Q: The target is DUF424 family protein, from Candidatus Diapherotrites, and the binder is an 81-residue minibinder. The structures and outcomes discussed here are all computed by a structure prediction model, and no experiment has confirmed them.
Target sequence: MLYCKMHNLQNTFILACCDKELIGKTLKDDQREVFIDENFYKGKLIDEPKLAGLLKEAESINLFGKKSVGVAIEKGFISATDIITIDGIEHAIIMKV
Starting binder sequence: MKKFKATLYRADDEDDDLPYVFIIENEDGKEKTYYIDEEQKDIVLEFFSNAIPFAESVEYFKDEDGDDIYIWTLRAVEIEQ

Structure prediction before any mutation:
């Protein structure tokens, strides 16, 4: 299960999605620190098939976690070489222009 | 991954409902412009605050009217539609 929030931005959406267990955690490695802010990510609780459909609806996409990033890889939005890992957690940013 | 430039600032336009301008430009010079309200401006700020691992630079300053200007340069996956 994933937390996903579709932020309305004029005529499109910013999609914020993270694996459920990541909400409220601070991820830190030698180079950076990121807070998984529930105000940005904690929308509806959804499954992977639902996320796959929502990825088509947003022009800016921010994903955290193996499940969330894995959907984007499986559906061909990104490849495994396009992700970074912070504190063992996969992260991806996708943009459309 | 490709390079993007993102800019966020308050316009001096008379449209009080959507006073902020958000611009995304890819490395080919194509861009999209969004006119957004204050709550949406905060969403944009949050998006890029969690994209810092992909950011090559972040600039913040004020214009001559004292309004905030943000400029991000980042690398991210680009998809087409």
């Amino acid at each position: 299960m994933l937390y996903c929030k579709m932020h309305n931005l004029q005529n499109t959406f910013i999609l914020a999605c993270c694996d459920k267990e990541l909400i409220g955690k601070t991820l830190k490695d030698d180079q950076r620190e990121v807070f998984i802010d529930e105000n940005f990510y904690k929308g509806k609780l959804i499954d992977e098939p639902k996320l796959a459909g929502l990825l088509k609806e947003a022009e800016s996409i921010n994903l955290f976690g193996k499940k969330s990033v894995g959907v984007a890889i499986e559906k061909g939005f990104i490849s495994a070489t396009d992700i970074i890992t912070i504190d063992g957690i996969e992260h991806a940013i996708i943009m459309k222009v | 991954m490709k390079k993007f430039k993102a800019t966020l600032y308050r316009a001096d336009d008379e449209d009080d409902d959507l006073p902020y301008v958000f611009i995304i430009e890819n490395e080919d010079g194509k861009e999209k412009t969004y006119y957004i309200d204050e709550e949406q401006k905060d969403i944009v700020l949050e998006f890029f605050s969690n994209a810092i691992p992909f950011a090559e630079s972040v600039e913040y300053f004020k214009d001559e009217d004292g309004d905030d200007i943000y400029i991000w340069t980042l690398r991210a996956v680009e998809i087409e539609q």
Trial 1 is N50Q+F54H, two substitutions on the binder's helix 1. How does the pair fare?

A: It is predicted to be beneficial, so both substitutions are carried forward. N50 makes only a backbone H-bond to the target's H91. Q50 uses its side chain to H-bond with the backbone of the target's F35 and with Y41, and it also packs against F40 and Y41. H54 still lies against the target's I84, H91, A92 and I93, as F54 did, and adds an H-bond to H91. A likely reason is that the longer amide at 50 reaches polar partners that asparagine misses, though the trial doesn't separate the two changes.

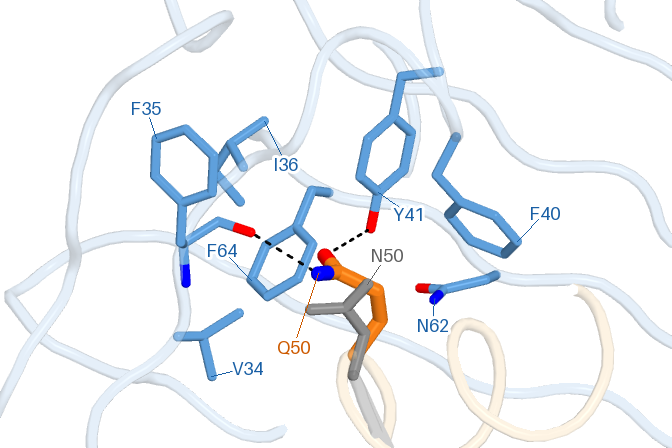
Close-up of N50Q, with the old side chain in gray, the new one in orange and target residues V34, F35, I36, F40, Y41, N62 and F64 in blue. These views use one predicted model apiece and draw its polar contacts as dashes; the text counts only contacts that most of the models share.

Q: Trial 2 is Y35L+F48E. Position 35 is on strand 3 and position 48 on helix 1. What happens to the working design?

A: Predicted binding is greatly reduced, and neither substitution is kept. Beforehand, Y35 makes a backbone H-bond to the target's Q10, while F48 only grazes M95. With both changes in place, the model no longer settles on a reliable placement for the binder, so there are no new contacts to interpret. Putting a negative charge where an aromatic ring sat near hydrophobic M95 may contribute, but the share of each substitution is unknown.

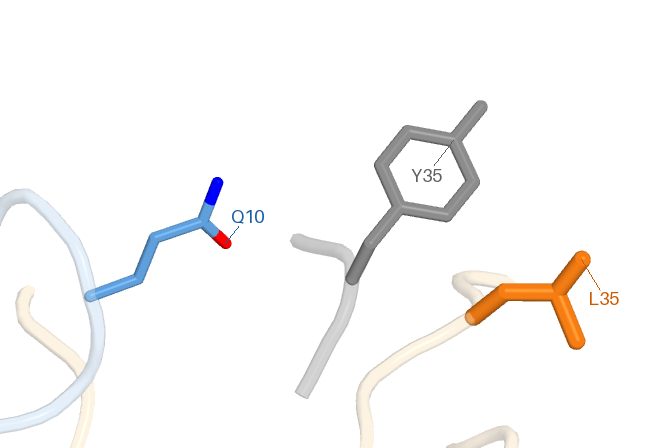
Close-up of Y35L, laid onto the earlier design's pose, with target residue Q10.

Q: Trial 3 returns to position 50 with V44L+Q50L, both on helix 1. Does a greasier pair help?

A: No, the pair ranks worse than the working design, which stays unchanged. L50 still packs on the target's F40 and Y41 but loses the side-chain H-bonds to Y41 and to the backbone of F35. L44 trades V44's contact with the target's L9 for one with I14. The lost hydrogen bonding at 50 is a plausible cause, since leucine is similar in size to glutamine but has no polar group to offer. V44L could also play a part.

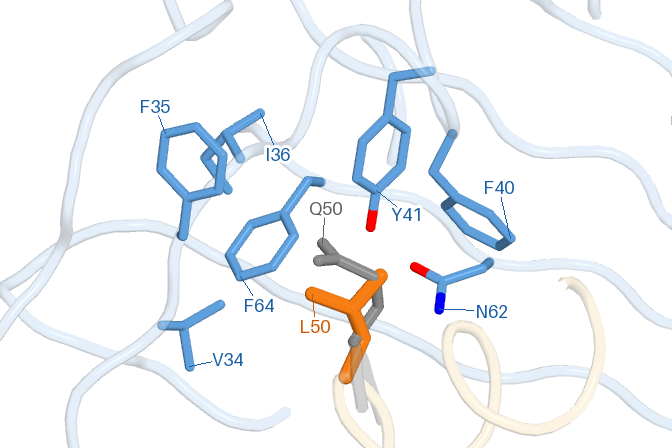
Close-up of Q50L, with target residues V34, F35, I36, F40, Y41, N62 and F64.

Q: Trial 4 is E31S+Y34V, two substitutions on strand 3. What do they do?

A: Computed binding goes up, and S31 and V34 join the working design. Position 31 only skims the target's V97 before and after. At 34, valine packs on the target's T12 just as tyrosine did. The gains lie nearby: the binder's L18 now packs on the target's Q10, and Q40 both packs on Q10 and H-bonds to it. Some contacts disappear, including F22 against L9 and the backbone H-bond from Y35 to Q10. Perhaps the smaller side chain at 34 leaves its neighbours more room.

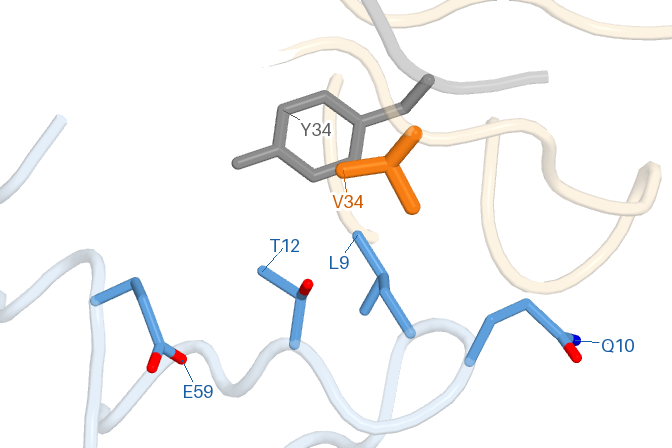
Close-up of Y34V, with target residues L9, Q10, T12 and E59.

Q: Trial 5 is M1N+I79Q+E80I, one substitution at the start of the chain and two in the loop near its end. Is this an improvement?

A: The trio is predicted to boost binding, and all three substitutions are retained. The contacts don't readily show why. N1 touches the target's D82 less than M1 did. Q79 gives up I79's packing on the target's I94 and K96, yet keeps F77 and the paired backbone H-bonds with M95. I80 has no lasting contact, where E80 brushed K96. Elsewhere, the binder's L74 and A76 now pack on M95. The backbone pairing at 79 evidently survives a polar side chain, but no single substitution can be credited.

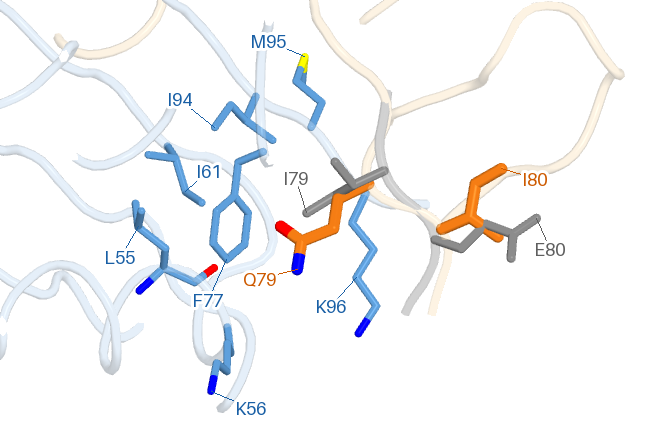
Close-up of I79Q and E80I, with target residues L55, K56, I61, F77, I94, M95 and K96.

Q: Trial 6 is Q40V+A51Q, again on helix 1. How does it compare?

A: It is predicted to be strongly deleterious, and the working design keeps Q40 and A51. Q40 packs on the target's L9 and Q10, and its side chain H-bonds to Q10 and to the backbone of N8. V40 retains only the L9 contact. Q51 still packs on the target's I93, as A51 did, but the binder's F47 loses I61. Losing the polar contacts at 40 probably hurts, because valine cannot H-bond through its side chain. The effect of A51Q is not isolated.

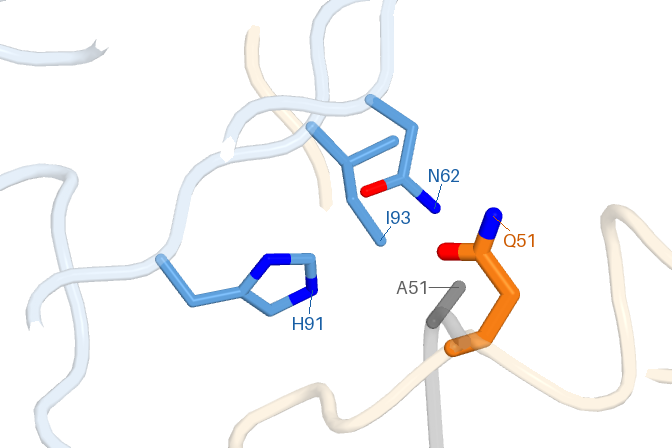
Close-up of A51Q, with target residues N62, H91 and I93.

Q: Trial 7 is I24L+H54R, on strand 2 and helix 1. Does arginine improve on histidine at 54?

A: Not in this combination: predicted binding is reduced, and both changes are dropped. The contacts don't make the reason obvious. L24 keeps I24's packing on the target's M95 and adds V97. R54 packs on the same four residues as H54 and H-bonds to the backbone of D82 and H91, in place of the H-bond to H91. Meanwhile, F47 loses the target's I93, and P53 exchanges V34 for I86. One possibility is that the larger, charged arginine unsettles its neighbours.

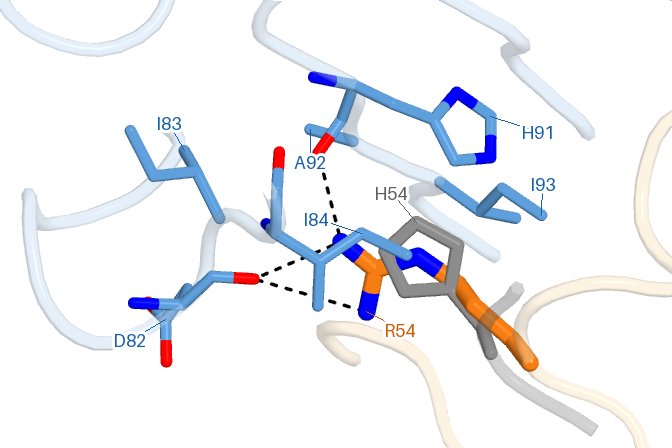
Close-up of H54R, with target residues D82, I83, I84, H91, A92 and I93.

Q: Trial 8 is I36K+Q40F+E46Y. The first is on strand 3 and the others are on helix 1. What is the result?

A: Computed binding goes down sharply, so the working design stands. K36 swaps I36's packing on the target's L9 for H-bonds to T12 and to the backbone of L9 and Q10. F40 packs on L9 and T12 but loses Q40's H-bonds to Q10 and the N8 backbone. Y46 removes a negative charge that sat close to the target's D37, and it packs on D37 and F40. As with valine, the loss of Q40's polar side chain is a reasonable suspect, though three changes are entangled.

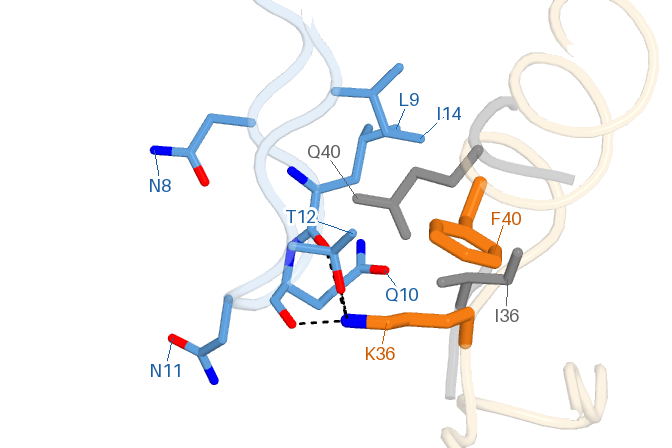
Close-up of Q40F and I36K, with target residues N8, L9, Q10, N11, T12 and I14.

Q: Trial 9 is F4L+I52V, on strand 1 and helix 1. Can leucine stand in for F4?

A: Apparently not: the pair ranks far worse and is set aside. F4 packs on the target's M95 and V97, whereas L4 holds only M95. Position 52 has no steady target contact with either side chain. The smaller, non-aromatic leucine probably covers less of this hydrophobic patch, which points towards F4L, although I52V was never tried without it.

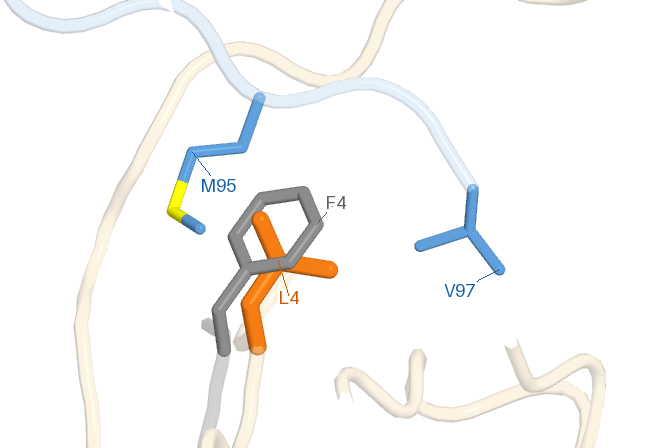
Close-up of F4L, with target residues M95 and V97.

Q: Trial 10 is I43T+V44F, neighbours on helix 1. Does the larger ring at 44 pay off?

A: The combination is predicted to diminish binding by a wide margin, and it is not adopted. F44 does pack on the target's L9 and I14, which V44 barely meets, and T43 keeps I43's contacts with H7 and L9. Against that, Q40 loses its H-bond to the N8 backbone, and F47 loses I61. The bulkier ring may disturb these neighbours, or the more polar threonine may be the weaker fit; the trial cannot tell them apart.

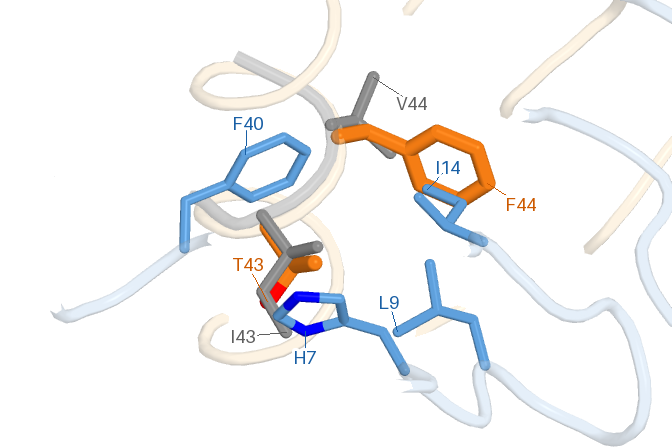
Close-up of I43T and V44F, with target residues H7, L9, I14 and F40.

Q: Trial 11 is F22W+I52S, on strand 2 and helix 1. What changes?

A: This pair ranks better and becomes part of the working design. F22 only grazes the target's L9, while W22 packs firmly on L9 and I14. S52 lightly touches the target's E33 and V34, where I52 had no steady contact. The salt bridge between the binder's K32 and the target's E59 disappears, so it does not seem essential. Tryptophan's larger aromatic surface is a sensible explanation, with I52S as a possible helper.

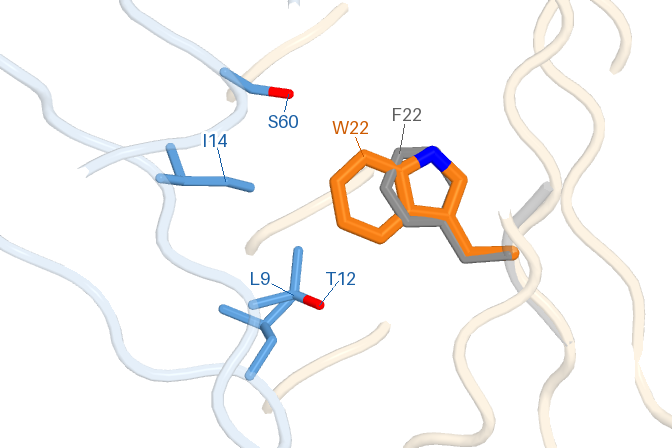
Close-up of F22W, with target residues L9, T12, I14 and S60.

Q: Trial 12 is Y35L+Q50V+E78F, on strand 3, helix 1 and strand 5. How does this fare?

A: It is predicted to be highly deleterious, and none of the three is accepted. V50 packs on the target's V34 and F64, but Q50's H-bonds and its contacts with F40 and Y41 are gone. L35 skims Q10 much as Y35 does, and F78 adds only a slight touch on V97 to the one on M95. On the binder, N26 and K30 both lose V97. Missing polarity at 50 may again matter, as it may have with leucine, but the blame cannot be divided.

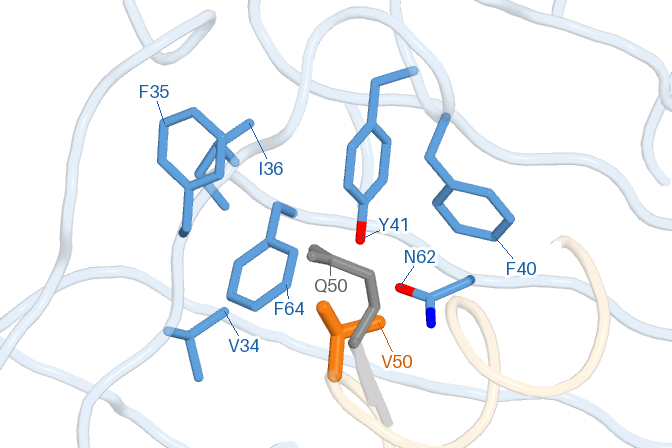
Close-up of Q50V, with target residues V34, F35, I36, F40, Y41, N62 and F64.

Q: Trial 13 is F47Y+F48L, side by side on helix 1. Is either phenylalanine replaceable?

A: The double substitution ranks worse, so both phenylalanines remain. Y47 keeps the target's I14, F40, S60 and N62 and picks up M95, but loses I61 and I93. L48 loses F48's packing on M95. The added hydroxyl at 47 may suit this largely hydrophobic pocket poorly, and the smaller side chain at 48 covers less. Which matters more is unresolved.

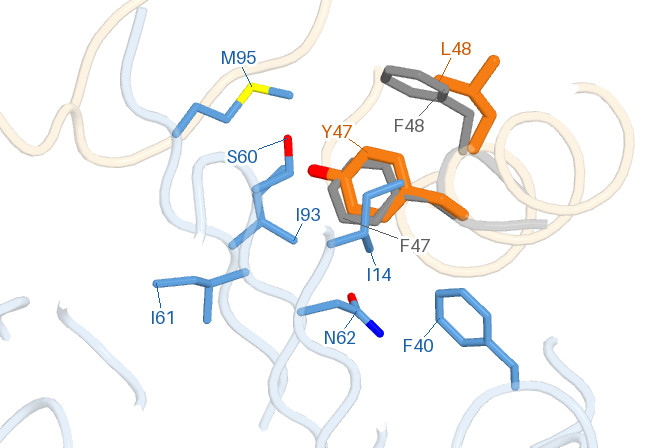
Close-up of F47Y and F48L, with target residues I14, F40, S60, I61, N62, I93 and M95.

Q: Trial 14 is A51W+E78M, on helix 1 and strand 5. Is there room for a large side chain at 51?

A: The prediction suggests not: binding is computed to fall heavily, and the working design is unchanged. A51 packs on the target's I93. W51 loses that contact and only brushes R32, E33, V34 and H91, while Q50 loses its H-bond to Y41. M78 adds little beyond a faint touch on V97. Tryptophan is probably too bulky here, though E78M shares the trial.

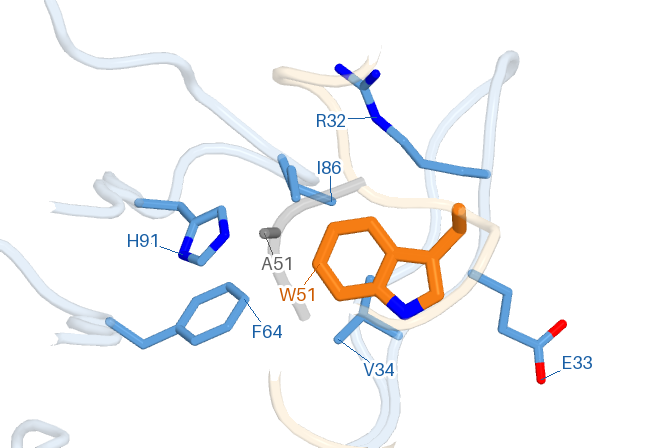
Close-up of A51W, with the old binder laid onto the new pose and target residues R32, E33, V34, F64, I86 and H91.

Q: Trial 15 is N26F+I36V, on strands 2 and 3. Does an aromatic at 26 help?

A: Predicted binding is much reduced, and N26 and I36 stay. F26 packs on the target's M95 as well as V97, and V36 still packs on L9, so the direct contacts look sound. The losses are among other binder residues: F4 no longer packs on V97, K30 gives up its H-bond to the V97 backbone, and F48 leaves M95. A large ring at 26 may crowd them, but I36V is not ruled out.

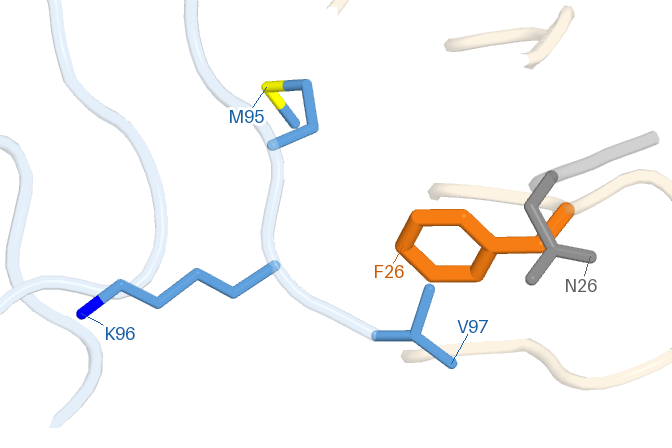
Close-up of N26F, with target residues M95, K96 and V97.

Q: Trial 16 is V34H+E78L, on strands 3 and 5. Would a polar ring do better at 34?

A: The pair is predicted to be strongly deleterious and is not carried forward. H34 still packs on the target's T12 and gains an H-bond to N11. Even so, N26 and K30 lose their packing on V97, and K30 its H-bond to that residue's backbone. L78 merely grazes M95 and V97. The extra H-bond evidently does not compensate; a larger, more polar side chain may fit less well than valine, but E78L could be responsible too.

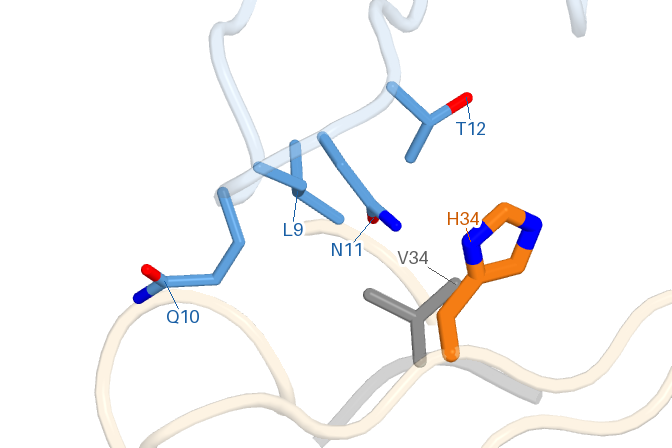
Close-up of V34H, with target residues L9, Q10, N11 and T12.

Q: Trial 17 is E46L+A51V, both on helix 1. Does removing the charge near D37 help?

A: Not as part of this pair, which ranks worse and is left out. L46 keeps E46's packing on the target's F40 and removes the like charge near D37. V51 still packs on I93. However, F47 loses I61 and I93, and F48 loses M95. The extra bulk at 51 may displace these phenylalanines, although E46L is not excluded as a cause.

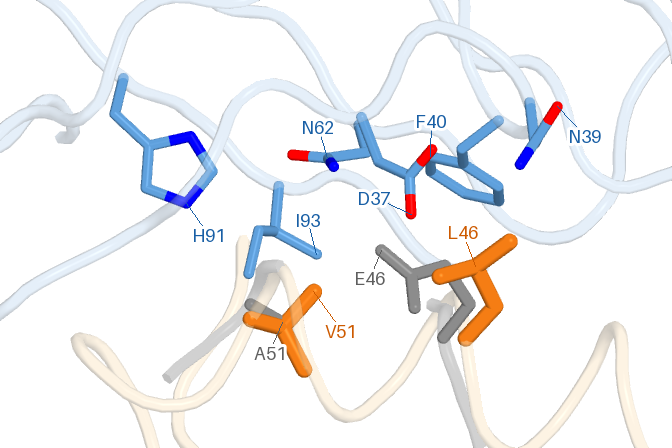
Close-up of E46L and A51V, with target residues D37, N39, F40, N62, H91 and I93.

Q: Which design is the overall best, and what does it teach about this target?

A: The overall best is the working design that emerged from trial 11, predicted to be far better than the start. It combines M1N+F22W+E31S+Y34V+N50Q+I52S+F54H+I79Q+E80I.
Best binder sequence: NKKFKATLYRADDEDDDLPYVWIIENEDGKSKTVYIDEEQKDIVLEFFSQASPHAESVEYFKDEDGDDIYIWTLRAVEQIQ

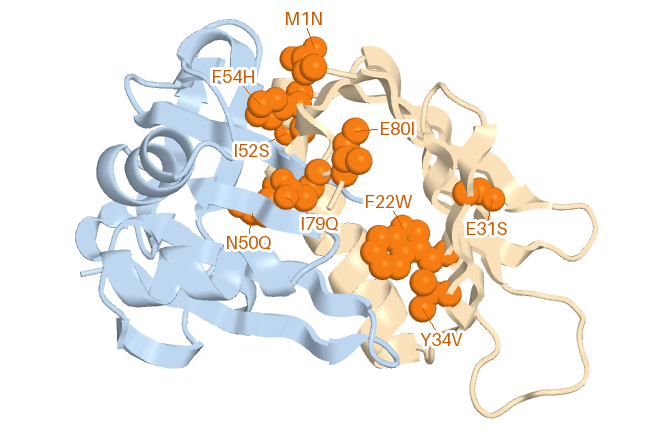
The whole final complex, with the target in pale blue, the binder in pale orange and the side chains that differ from the start as orange spheres.

The predictions favor a hydrophobic core with a few well-placed polar groups. Aromatic side chains suit positions 4, 22, 47 and 48, which face the target's L9, I14, F40, I61, I93, M95 and V97. Valine is the best of the three side chains tried at 34, beside T12.

Glutamine looks valuable at 40, where it bonds to Q10 and the N8 backbone, and at 50, where it meets Y41 and the F35 backbone. Every hydrophobic replacement tried at either position came in a losing combination. Histidine at 54 fits beside H91 and is favored over arginine.

Position 51 seems to want a small side chain: glutamine, tryptophan and valine all appeared in trials that ranked worse. It also looks wise to keep N26, I36 and E78, and to avoid bulk that costs neighbours their contacts. Most of these lessons come from combined substitutions, so they are leads to test one at a time.